# Tuning an antibody against CutA, swap by swap

The surface that this antibody Fv covered on the divalent-cation tolerance protein CutA had two characters. One side was a helix lined with positively charged side chains. On the other, a second helix ran into a loop with exposed backbone, beside a patch of aromatic and acidic residues.

The target sequence: MAKKPIIIMVMCASRKEARRIADRLLIKRLVACANIVSGVESKFWWEGKIDSASETLLMMKTVKANFKKVEAAVLSLHSYEIPEIIAAPITAGSKSYFSWIEKSVRA

The starting antibody: VH: QITLKESGPTLVKPTQTLTLTCTVSGFSLSSYGINWIRQPPGKALEWLGVILYYDEKYYNAAFMSRLTITKDNSKNQVVLTMNNMDPVDTATYYCARPDKPHTIRYLGYWGQGTLVTVSS VL: DIQMTQSPSSLSASVGDRVTITCKASQDYDVPVAWYQQKPGKAPKLLIYDDDDRATGVPDRFSGSGYGTDFTFTISSLQPEDIATYFCQQLYNYRATFGQGTKLEIK

This is the structural model for those sequences.
């Protein structure tokens, strides 16, 4: 039975935070890879106003079975009270890439 | 102007319950968590607990059996209640807020502290 | 849970000296360290956050470094106004831990 691949997205306060979280999750084999995108302009509703922040996007590929472990680790490491930790299924990709994700992680 | 101020009794007898109020100004308790920290005279800082902006609470395990933190956003107040006080609980008590909204880690704003003495 | 051990517990130095304080975490959770200054009779003041970032208005002579379990706080050239007790701090899983403090005096 193939493990279902997912993307997990985490918004981080800084590139340093994103790196720290990514490195920990990679070392623990909870994610196969991580992409870190600095310079994200976030806009959101807060206390009846539109507010903004400069953030860093951490995007990771793993298998669905690892989501709860990734979530727990991120909650322990993150600087926000309620971090954005969301996942989406990867509905299509090359078989060799999906195989690589599965081999790179431990469920 | 951002301020936090601790208020309550300065003298408490052993076994009594301590109630301290942190009154805040210049920011909203719906955006920032409030931490309580104490410091016995001449000793280290000791983190007691936090109430987060979503009302979630976390406590130091050593105190969780006798410690309660509550808040009232409309009054700009956070209340620390500590039961069964003992002379070893004599300390300066501080409330503190993180540097940035929605964050938990770096305490950029502190009250002046209030000394609470526990003795017969 | 993390315990933070500072060295030395007290220290005397001359104006102009380079001062180094270390902080060791009992476990490696990959969380950043913060450093606070506390002058007698005053509340602590945040100096360094996220391992090595200076808080607003903090002079360049204060710096931080480290990774893993070993963290260092440095005053490059000690000034008379730097007499204080210094504390390191980490936060893991919503719970903060402070080091026991280092009392710094001037000879």
């Amino acid at each position: 039975m193939a493990k279902k691949p997912i993307i997990i997205m985490v918004m981080c306060a800084s590139r340093k935070e994103a790196r720290r979280i990514a490195d920990r999750l990679l070392i623990k084999r909870l994610v196969a890879c991580a992409n870190i995108v600095s310079g994200v302009e976030s806009k959101f509703w807060w206390e009846g106003k539109i507010d903004s922040a400069s953030e860093t996007l951490l995007m990771m590929k793993t298998v669905k079975a690892n989501f709860k472990k990734v979530e727990a680790a991120v909650l322990s490491l993150h600087s926000y009270e309620i971090p954005e930790i969301i996942a989406a299924p990867i509905t299509a990709g090359s078989k060799s890439y999906f195989s690589w994700i599965e081999k790179s992680v431990r469920a | 102007q951002i301020t936090l101020k601790e208020s309550g009794p300065t003298l408490v007898k052993p076994t009594q319950t301590l109630t301290l109020t942190c009154t805040v100004s210049g920011f909203s308790l719906s955006s920032y968590g409030i931490n309580w920290i104490r410091q016995p005279p001449g000793k280290a800082l000791e983190w007691l607990g936090v109430i987060l902006y979503y009302d979630e609470k976390y406590y130091n395990a050593a105190f969780m059996s006798r410690l309660t933190i509550t808040k009232d956003n409309s009054k700009n107040q956070v209340v620390l209640t500590m039961n069964n006080m003992d002379p070893v609980d004599t300390a300066t008590y501080y409330c503190a807020r993180p540097d940035k909204p929605h964050t938990i880690r770096y305490l950029g704003y502190w009250g002046q502290g209030t000394l609470v003495t526990v003795s017969s | 849970d993390i315990q933070m051990t500072q060295s030395p517990s007290s220290l005397s130095a001359s104006v102009g000296d380079r001062v180094t304080i270390t902080c060791k975490a009992s476990q490696d959770y990959d969380v950043p360290v913060a450093w606070y200054q506390q002058k007698p009779g005053k509340a602590p003041k945040l100096l360094i956050y996220d391992d090595d970032d200076r808080a607003t208005g903090v002079p360049d002579r204060f710096s931080g470094s480290g990774y893993g379990t070993d963290f260092t706080f440095t005053i490059s050239s000690l000034q008379p106004e730097d007499i204080a007790t210094y504390f390191c701090q980490q936060l893991y899983n919503y719970r903060a831990t402070f080091g026991q403090g280092t009392k710094l005096e001037i000879k």

All structures and outcomes here were computed, not measured by experiment. Residues are numbered sequentially along each chain.

Initially, light-chain aspartates faced target Lys16, Arg20 and Arg24, while the third heavy-chain binding loop, CDR-H3, paired backbone to backbone with target Ser79 and Glu81. Each trial modified the current lead, the best design so far, and was compared with it.

## Trial 1: heavy-chain I104R

Heavy-chain Ile104, in CDR-H3, lay against target Ser79 and Glu81 and shared a backbone hydrogen bond with the serine. Arginine was predicted to destabilize the complex and was dropped. It added hydrogen bonds to the target backbone at Leu75, His78 and Tyr80, but two light-chain interactions disappeared and heavy-chain Arg105 sat close to target Arg20. Those losses and the like-charge repulsion may have outweighed the gains.

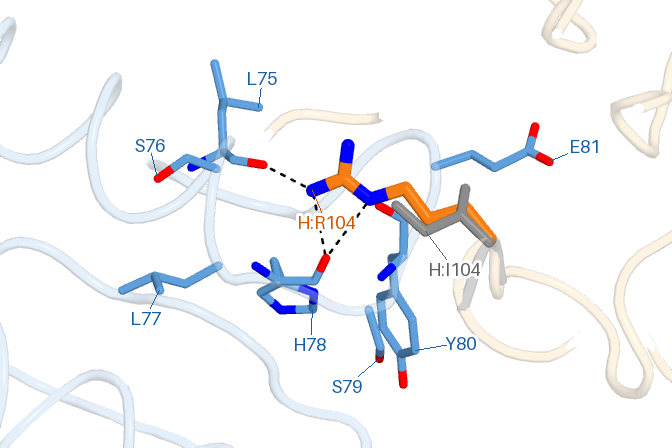
Heavy-chain I104R beside target Leu75 through Glu81, with the old side chain gray, the new one orange and target residues blue. These views use one predicted model apiece and draw its polar contacts as dashes; the text follows the consensus of the predictions, so the two can differ.

## Trial 2: heavy-chain S30T / light-chain V31L

Heavy-chain Ser30, in CDR-H1, hydrogen-bonded to target Glu47, while light-chain Val31, in CDR-L1, grazed target Arg20, Ser76 and Leu77. Predicted stability hardly changed, so neither swap was kept. Threonine preserved the hydroxyl and its bond, and leucine reached target Leu77, a gain perhaps offset by polar contacts lost elsewhere.

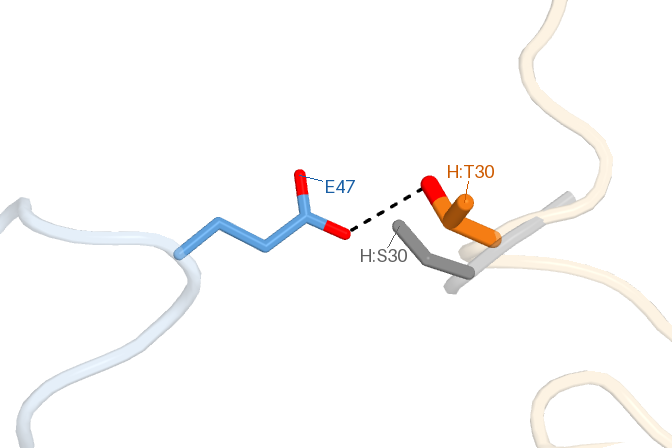
Heavy-chain S30T beside target Glu47.

## Trial 3: heavy-chain R105K / light-chain D50Y

Heavy-chain Arg105 hydrogen-bonded to the backbone of target Leu77 and His78. Light-chain Asp50, in CDR-L2, formed salt bridges with target Lys16 and Arg20. Together the swaps were predicted to destabilize the complex severely, and were discarded. No reliable pose emerged. Removing a charge that served two basic residues was a plausible cause, though the shorter lysine could have contributed.

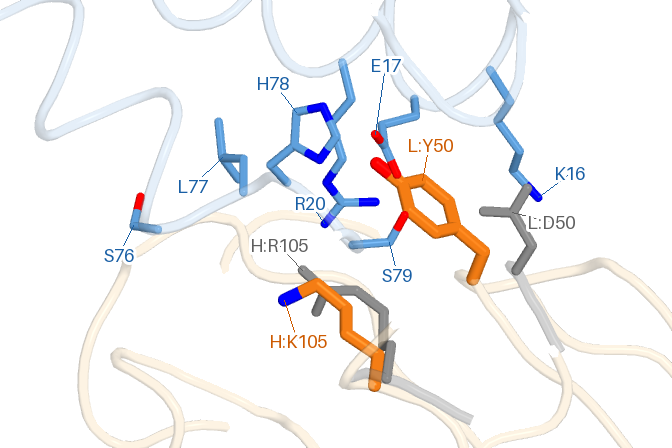
Light-chain D50Y and heavy-chain R105K with target Lys16, Arg20, Leu77 and His78.

## Trial 4: heavy-chain Y53F

In CDR-H2, heavy-chain Tyr53 rested on target Glu81 and bonded to it through its own backbone. Phenylalanine left predicted stability about level, and tyrosine stayed. The new residue kept both contacts and also touched target Trp46, suggesting that the hydroxyl mattered little.

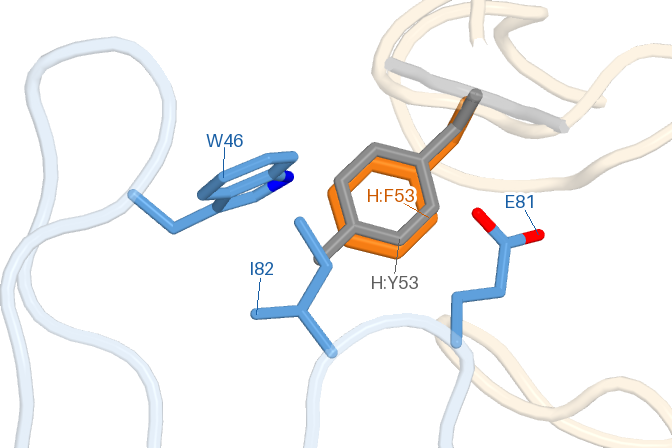
Heavy-chain Y53F with target Trp46, Glu81 and Ile82.

## Trial 5: heavy-chain H102F / light-chain D50Y

Heavy-chain His102, in CDR-H3, packed against and hydrogen-bonded to target Trp46, and paired backbones with target Glu81. Light-chain Asp50 bridged target Lys16 and Arg20. A large predicted destabilization ruled this pair out. Again the antibody could not be placed with confidence. Suspicion fell on the recurring light-chain D50Y, although it was never tried alone.

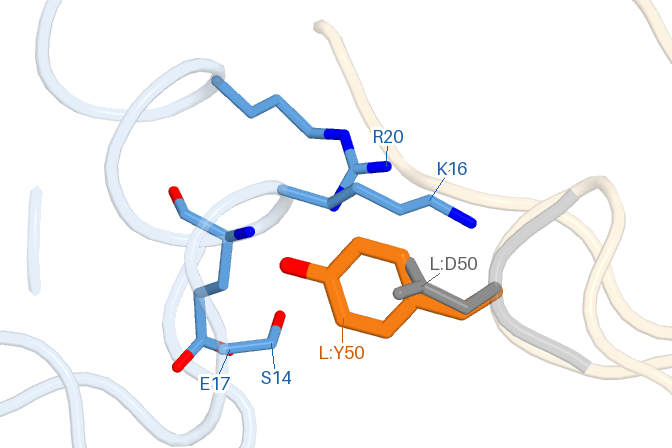
Light-chain D50Y, laid onto the earlier design's pose, with target Ser14, Lys16, Glu17 and Arg20.

## Trial 6: heavy-chain T103H / light-chain Y92F

Heavy-chain Thr103 leaned on target Tyr80, and light-chain Tyr92, in CDR-L3, on target Ser76. These swaps were predicted to stabilize the complex, and the variant became the current lead. Both positions kept their partners, while light-chain Asp30 lost its salt bridge to target Arg24 and light-chain Asn93 its backbone bond to target Ser76. Histidine's ring may have suited its aromatic neighbor, but the contacts did not explain the gain or single out either swap.

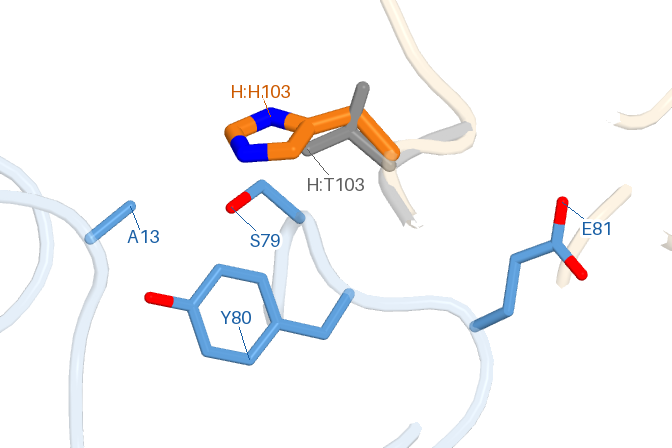
Heavy-chain T103H with target Ala13, Ser79, Tyr80 and Glu81.

## Trial 7: light-chain D30N

Light-chain Asp30, in CDR-L1, now lay against target Arg20 and bonded to it through its own backbone. Asparagine was carried forward, as it was predicted to stabilize the complex. It kept the packing and hydrogen-bonded to that arginine's backbone. Light-chain Tyr29 and Phe92 gained contacts with target Arg24 and Leu77, respectively, and light-chain Asn93 recovered its bond. Unlike a carboxylate, an amide can donate a hydrogen bond to a backbone carbonyl, which probably helped seat the loop.

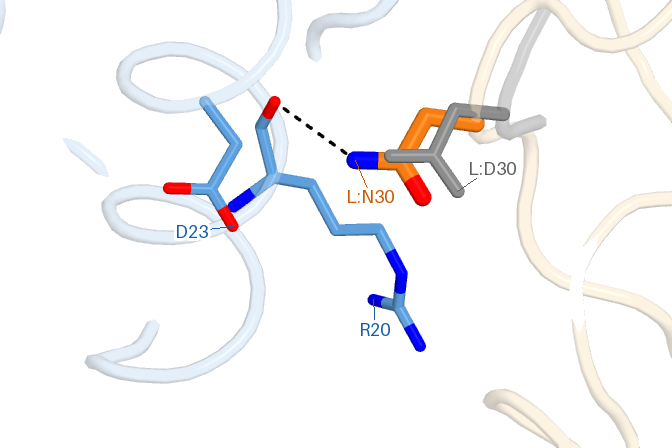
Light-chain D30N with target Arg20 and Asp23.

## Trial 8: light-chain N30E/P32E

Light-chain Asn30 and Pro32 both touched target Arg20, with the asparagine also bonding to its backbone. Two glutamates were predicted to destabilize the complex greatly and were rejected. There was no trustworthy pose to inspect. Losing the amide or proline's rigidity may have disturbed the loop, despite the positive charge opposite.

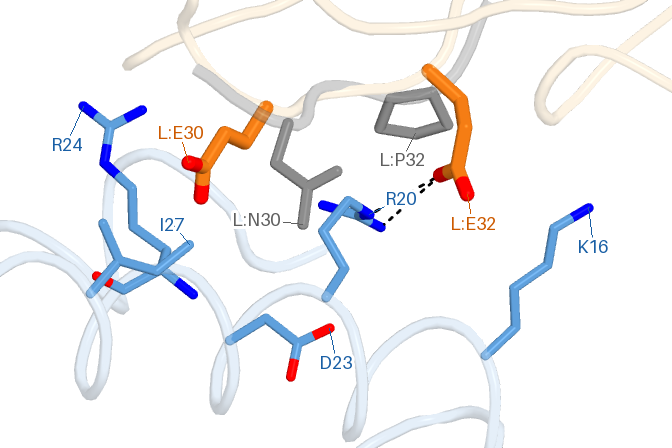
Light-chain N30E/P32E with target Lys16, Arg20, Asp23 and Arg24.

## Trial 9: heavy-chain R105N / light-chain Y29I

Heavy-chain Arg105 bonded to the backbone of target Leu77 and rested on target Ser79, while light-chain Tyr29 met target Arg24. The prediction was a destabilized complex, so the current lead stood. Isoleucine still touched target Arg24, but asparagine found no lasting partner, and hydrogen bonds vanished elsewhere in both chains. Asparagine was probably too short, though either swap could have been responsible.

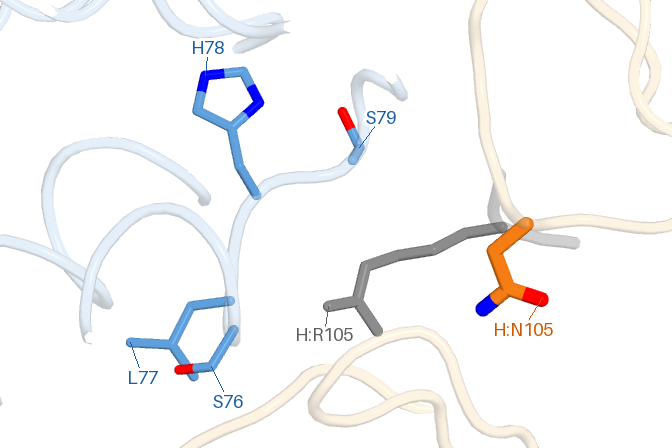
Heavy-chain R105N beside target Ser76 through Ser79.

## Trial 10: heavy-chain L52I

Heavy-chain Leu52, in CDR-H2, sat against target Glu81. Its isomer was predicted neither to stabilize nor to destabilize the complex appreciably, and was not adopted. Isoleucine kept the contact, although heavy-chain Tyr53 and Tyr54 lost interactions with the same glutamate. Either aliphatic shape seemed acceptable.

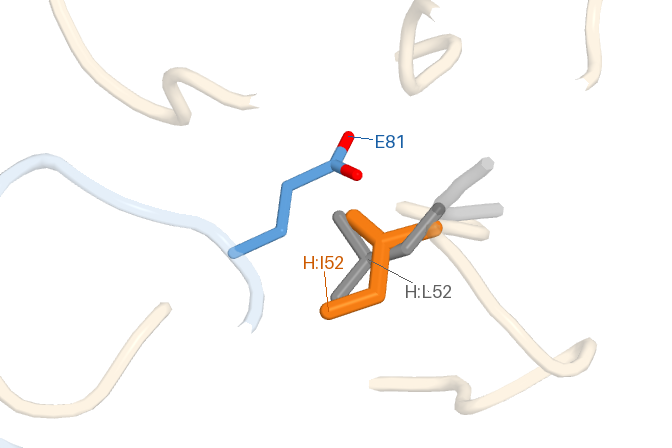
Heavy-chain L52I beside target Glu81.

## Trial 11: heavy-chain H102R / light-chain F92Y

Heavy-chain His102 touched target Trp46 and paired backbones with target Glu81, while light-chain Phe92 covered target Ser76 and Leu77. Predicted to stabilize the complex, this pair entered the current lead. The restored tyrosine kept the same partners. Arginine retained histidine's contacts, reached target Phe44 and formed a salt bridge with target Asp51. A long side chain with a flat, positive tip suits aromatic rings beside an acid, making arginine the likelier contributor, although it was not tested alone.

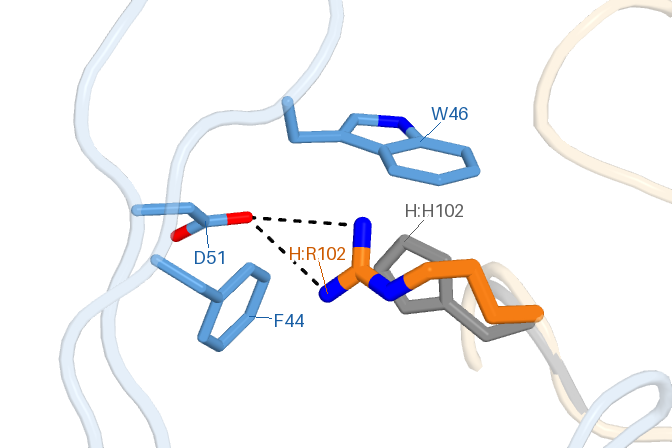
Heavy-chain H102R with target Phe44, Trp46 and Asp51.

## Trial 12: light-chain Y92N

Light-chain Tyr92 lay across target Ser76 and Leu77. Shrinking it to asparagine was predicted to destabilize the complex, so tyrosine remained. Asparagine only brushed target Ser76, and light-chain Tyr29, Asn93 and Tyr94 each lost a contact. The ring probably both covered the helix and supported its neighbors.

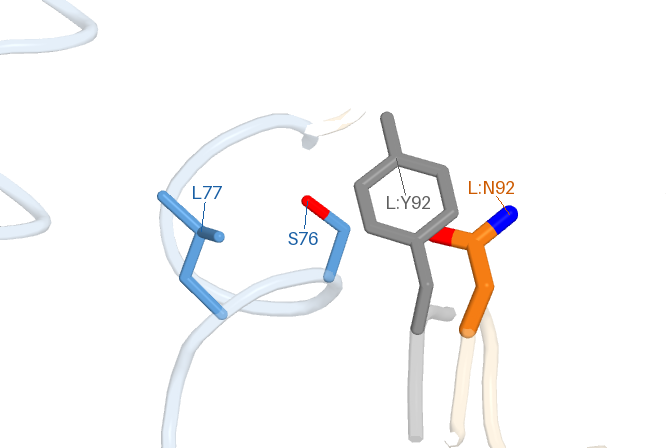
Light-chain Y92N with target Ser76 and Leu77.

## Trial 13: heavy-chain R102S / light-chain D50E

Heavy-chain Arg102 engaged target Phe44, Trp46, Asp51 and Glu81, and light-chain Asp50 still bridged target Lys16 and Arg20. The swaps brought a predicted destabilization and were set aside. Serine lost target Phe44 and Asp51, while glutamate lost the packing and salt bridge with target Lys16. Reach and charge may have mattered at the first site, and precise geometry at the second.

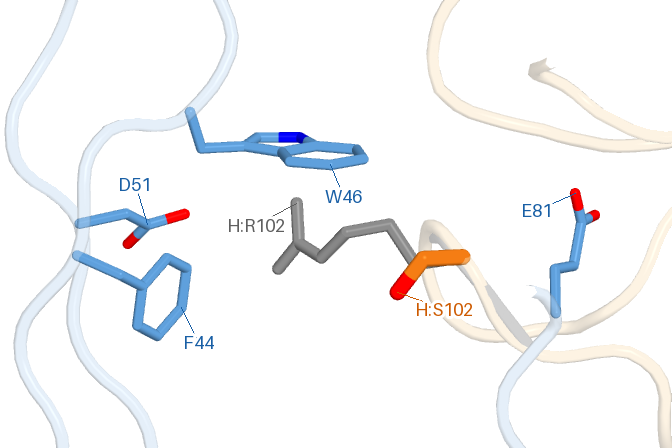
Heavy-chain R102S with target Phe44, Trp46, Asp51 and Glu81.

## Trial 14: heavy-chain R102E / light-chain L91T

Heavy-chain Arg102 held the same aromatic and acidic patch, whereas light-chain Leu91, in CDR-L3, scarcely reached target Ser76. This combination was predicted to destabilize the complex sharply and was not kept. Glutamate retained target Trp46 and the backbone pairing but lost target Phe44 and Asp51, and threonine made no consistent contact. Repulsion from target Asp51 was a likely factor, though losing leucine may also have loosened light-chain packing.

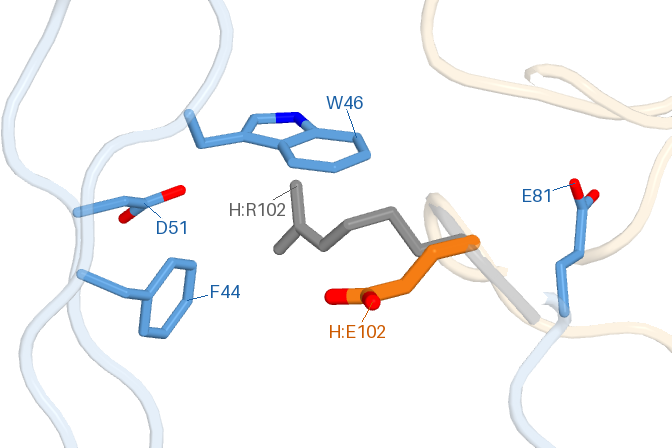
Heavy-chain R102E with target Phe44, Trp46, Asp51 and Glu81.

## Trial 15: heavy-chain Y53I

Heavy-chain Tyr53 now touched target Trp46, Glu81 and Ile82. Isoleucine made little difference to predicted stability, leaving the current lead in place. It kept only the packing and backbone bond with target Glu81. All three residues tried here shared those interactions, which suggested that the ring was dispensable.

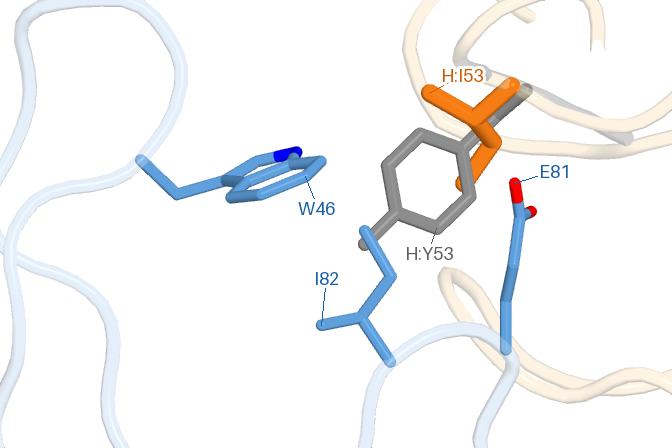
Heavy-chain Y53I with target Trp46, Glu81 and Ile82.

## The resulting antibody and what CutA favored

The best design came from trial 11 and carried heavy-chain H102R/T103H and light-chain D30N. Together these swaps were predicted to stabilize the complex greatly relative to the start, with moderate confidence in the modelled interface.

The final antibody: VH: QITLKESGPTLVKPTQTLTLTCTVSGFSLSSYGINWIRQPPGKALEWLGVILYYDEKYYNAAFMSRLTITKDNSKNQVVLTMNNMDPVDTATYYCARPDKPRHIRYLGYWGQGTLVTVSS VL: DIQMTQSPSSLSASVGDRVTITCKASQDYNVPVAWYQQKPGKAPKLLIYDDDDRATGVPDRFSGSGYGTDFTFTISSLQPEDIATYFCQQLYNYRATFGQGTKLEIK

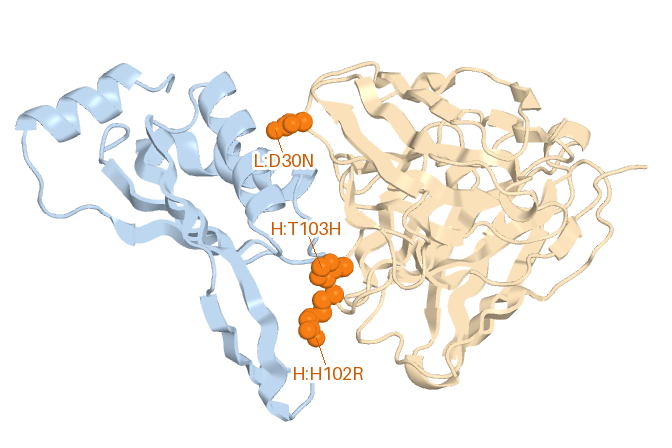
The whole final complex, with the target pale blue, the antibody pale orange and side chains that differ from the start as orange spheres.

On the heavy chain, the predictions favored backbone pairing from positions 102 and 104 to target Glu81 and Ser79. The preferred heavy-chain side chains were a long, positive Arg102 at the aromatic and acidic patch, His103 against target Tyr80, a nonpolar Ile104, and Arg105 reaching the target backbone. Heavy-chain positions 52 and 53 tolerated the hydrophobic alternatives tried.

On the light chain, they favored keeping Asp50 through Asp53 opposite target Lys16 and Arg20, with a neutral amide at position 30 and an aromatic ring at 92.

They disfavored arginine at heavy-chain 104 and a small polar residue at light-chain 92. Less certainly, because the swaps came in pairs, they argued against a short or acidic residue at heavy-chain 102, shortening heavy-chain Arg105, replacing light-chain Asp50, or adding glutamates at light-chain 30 and 32.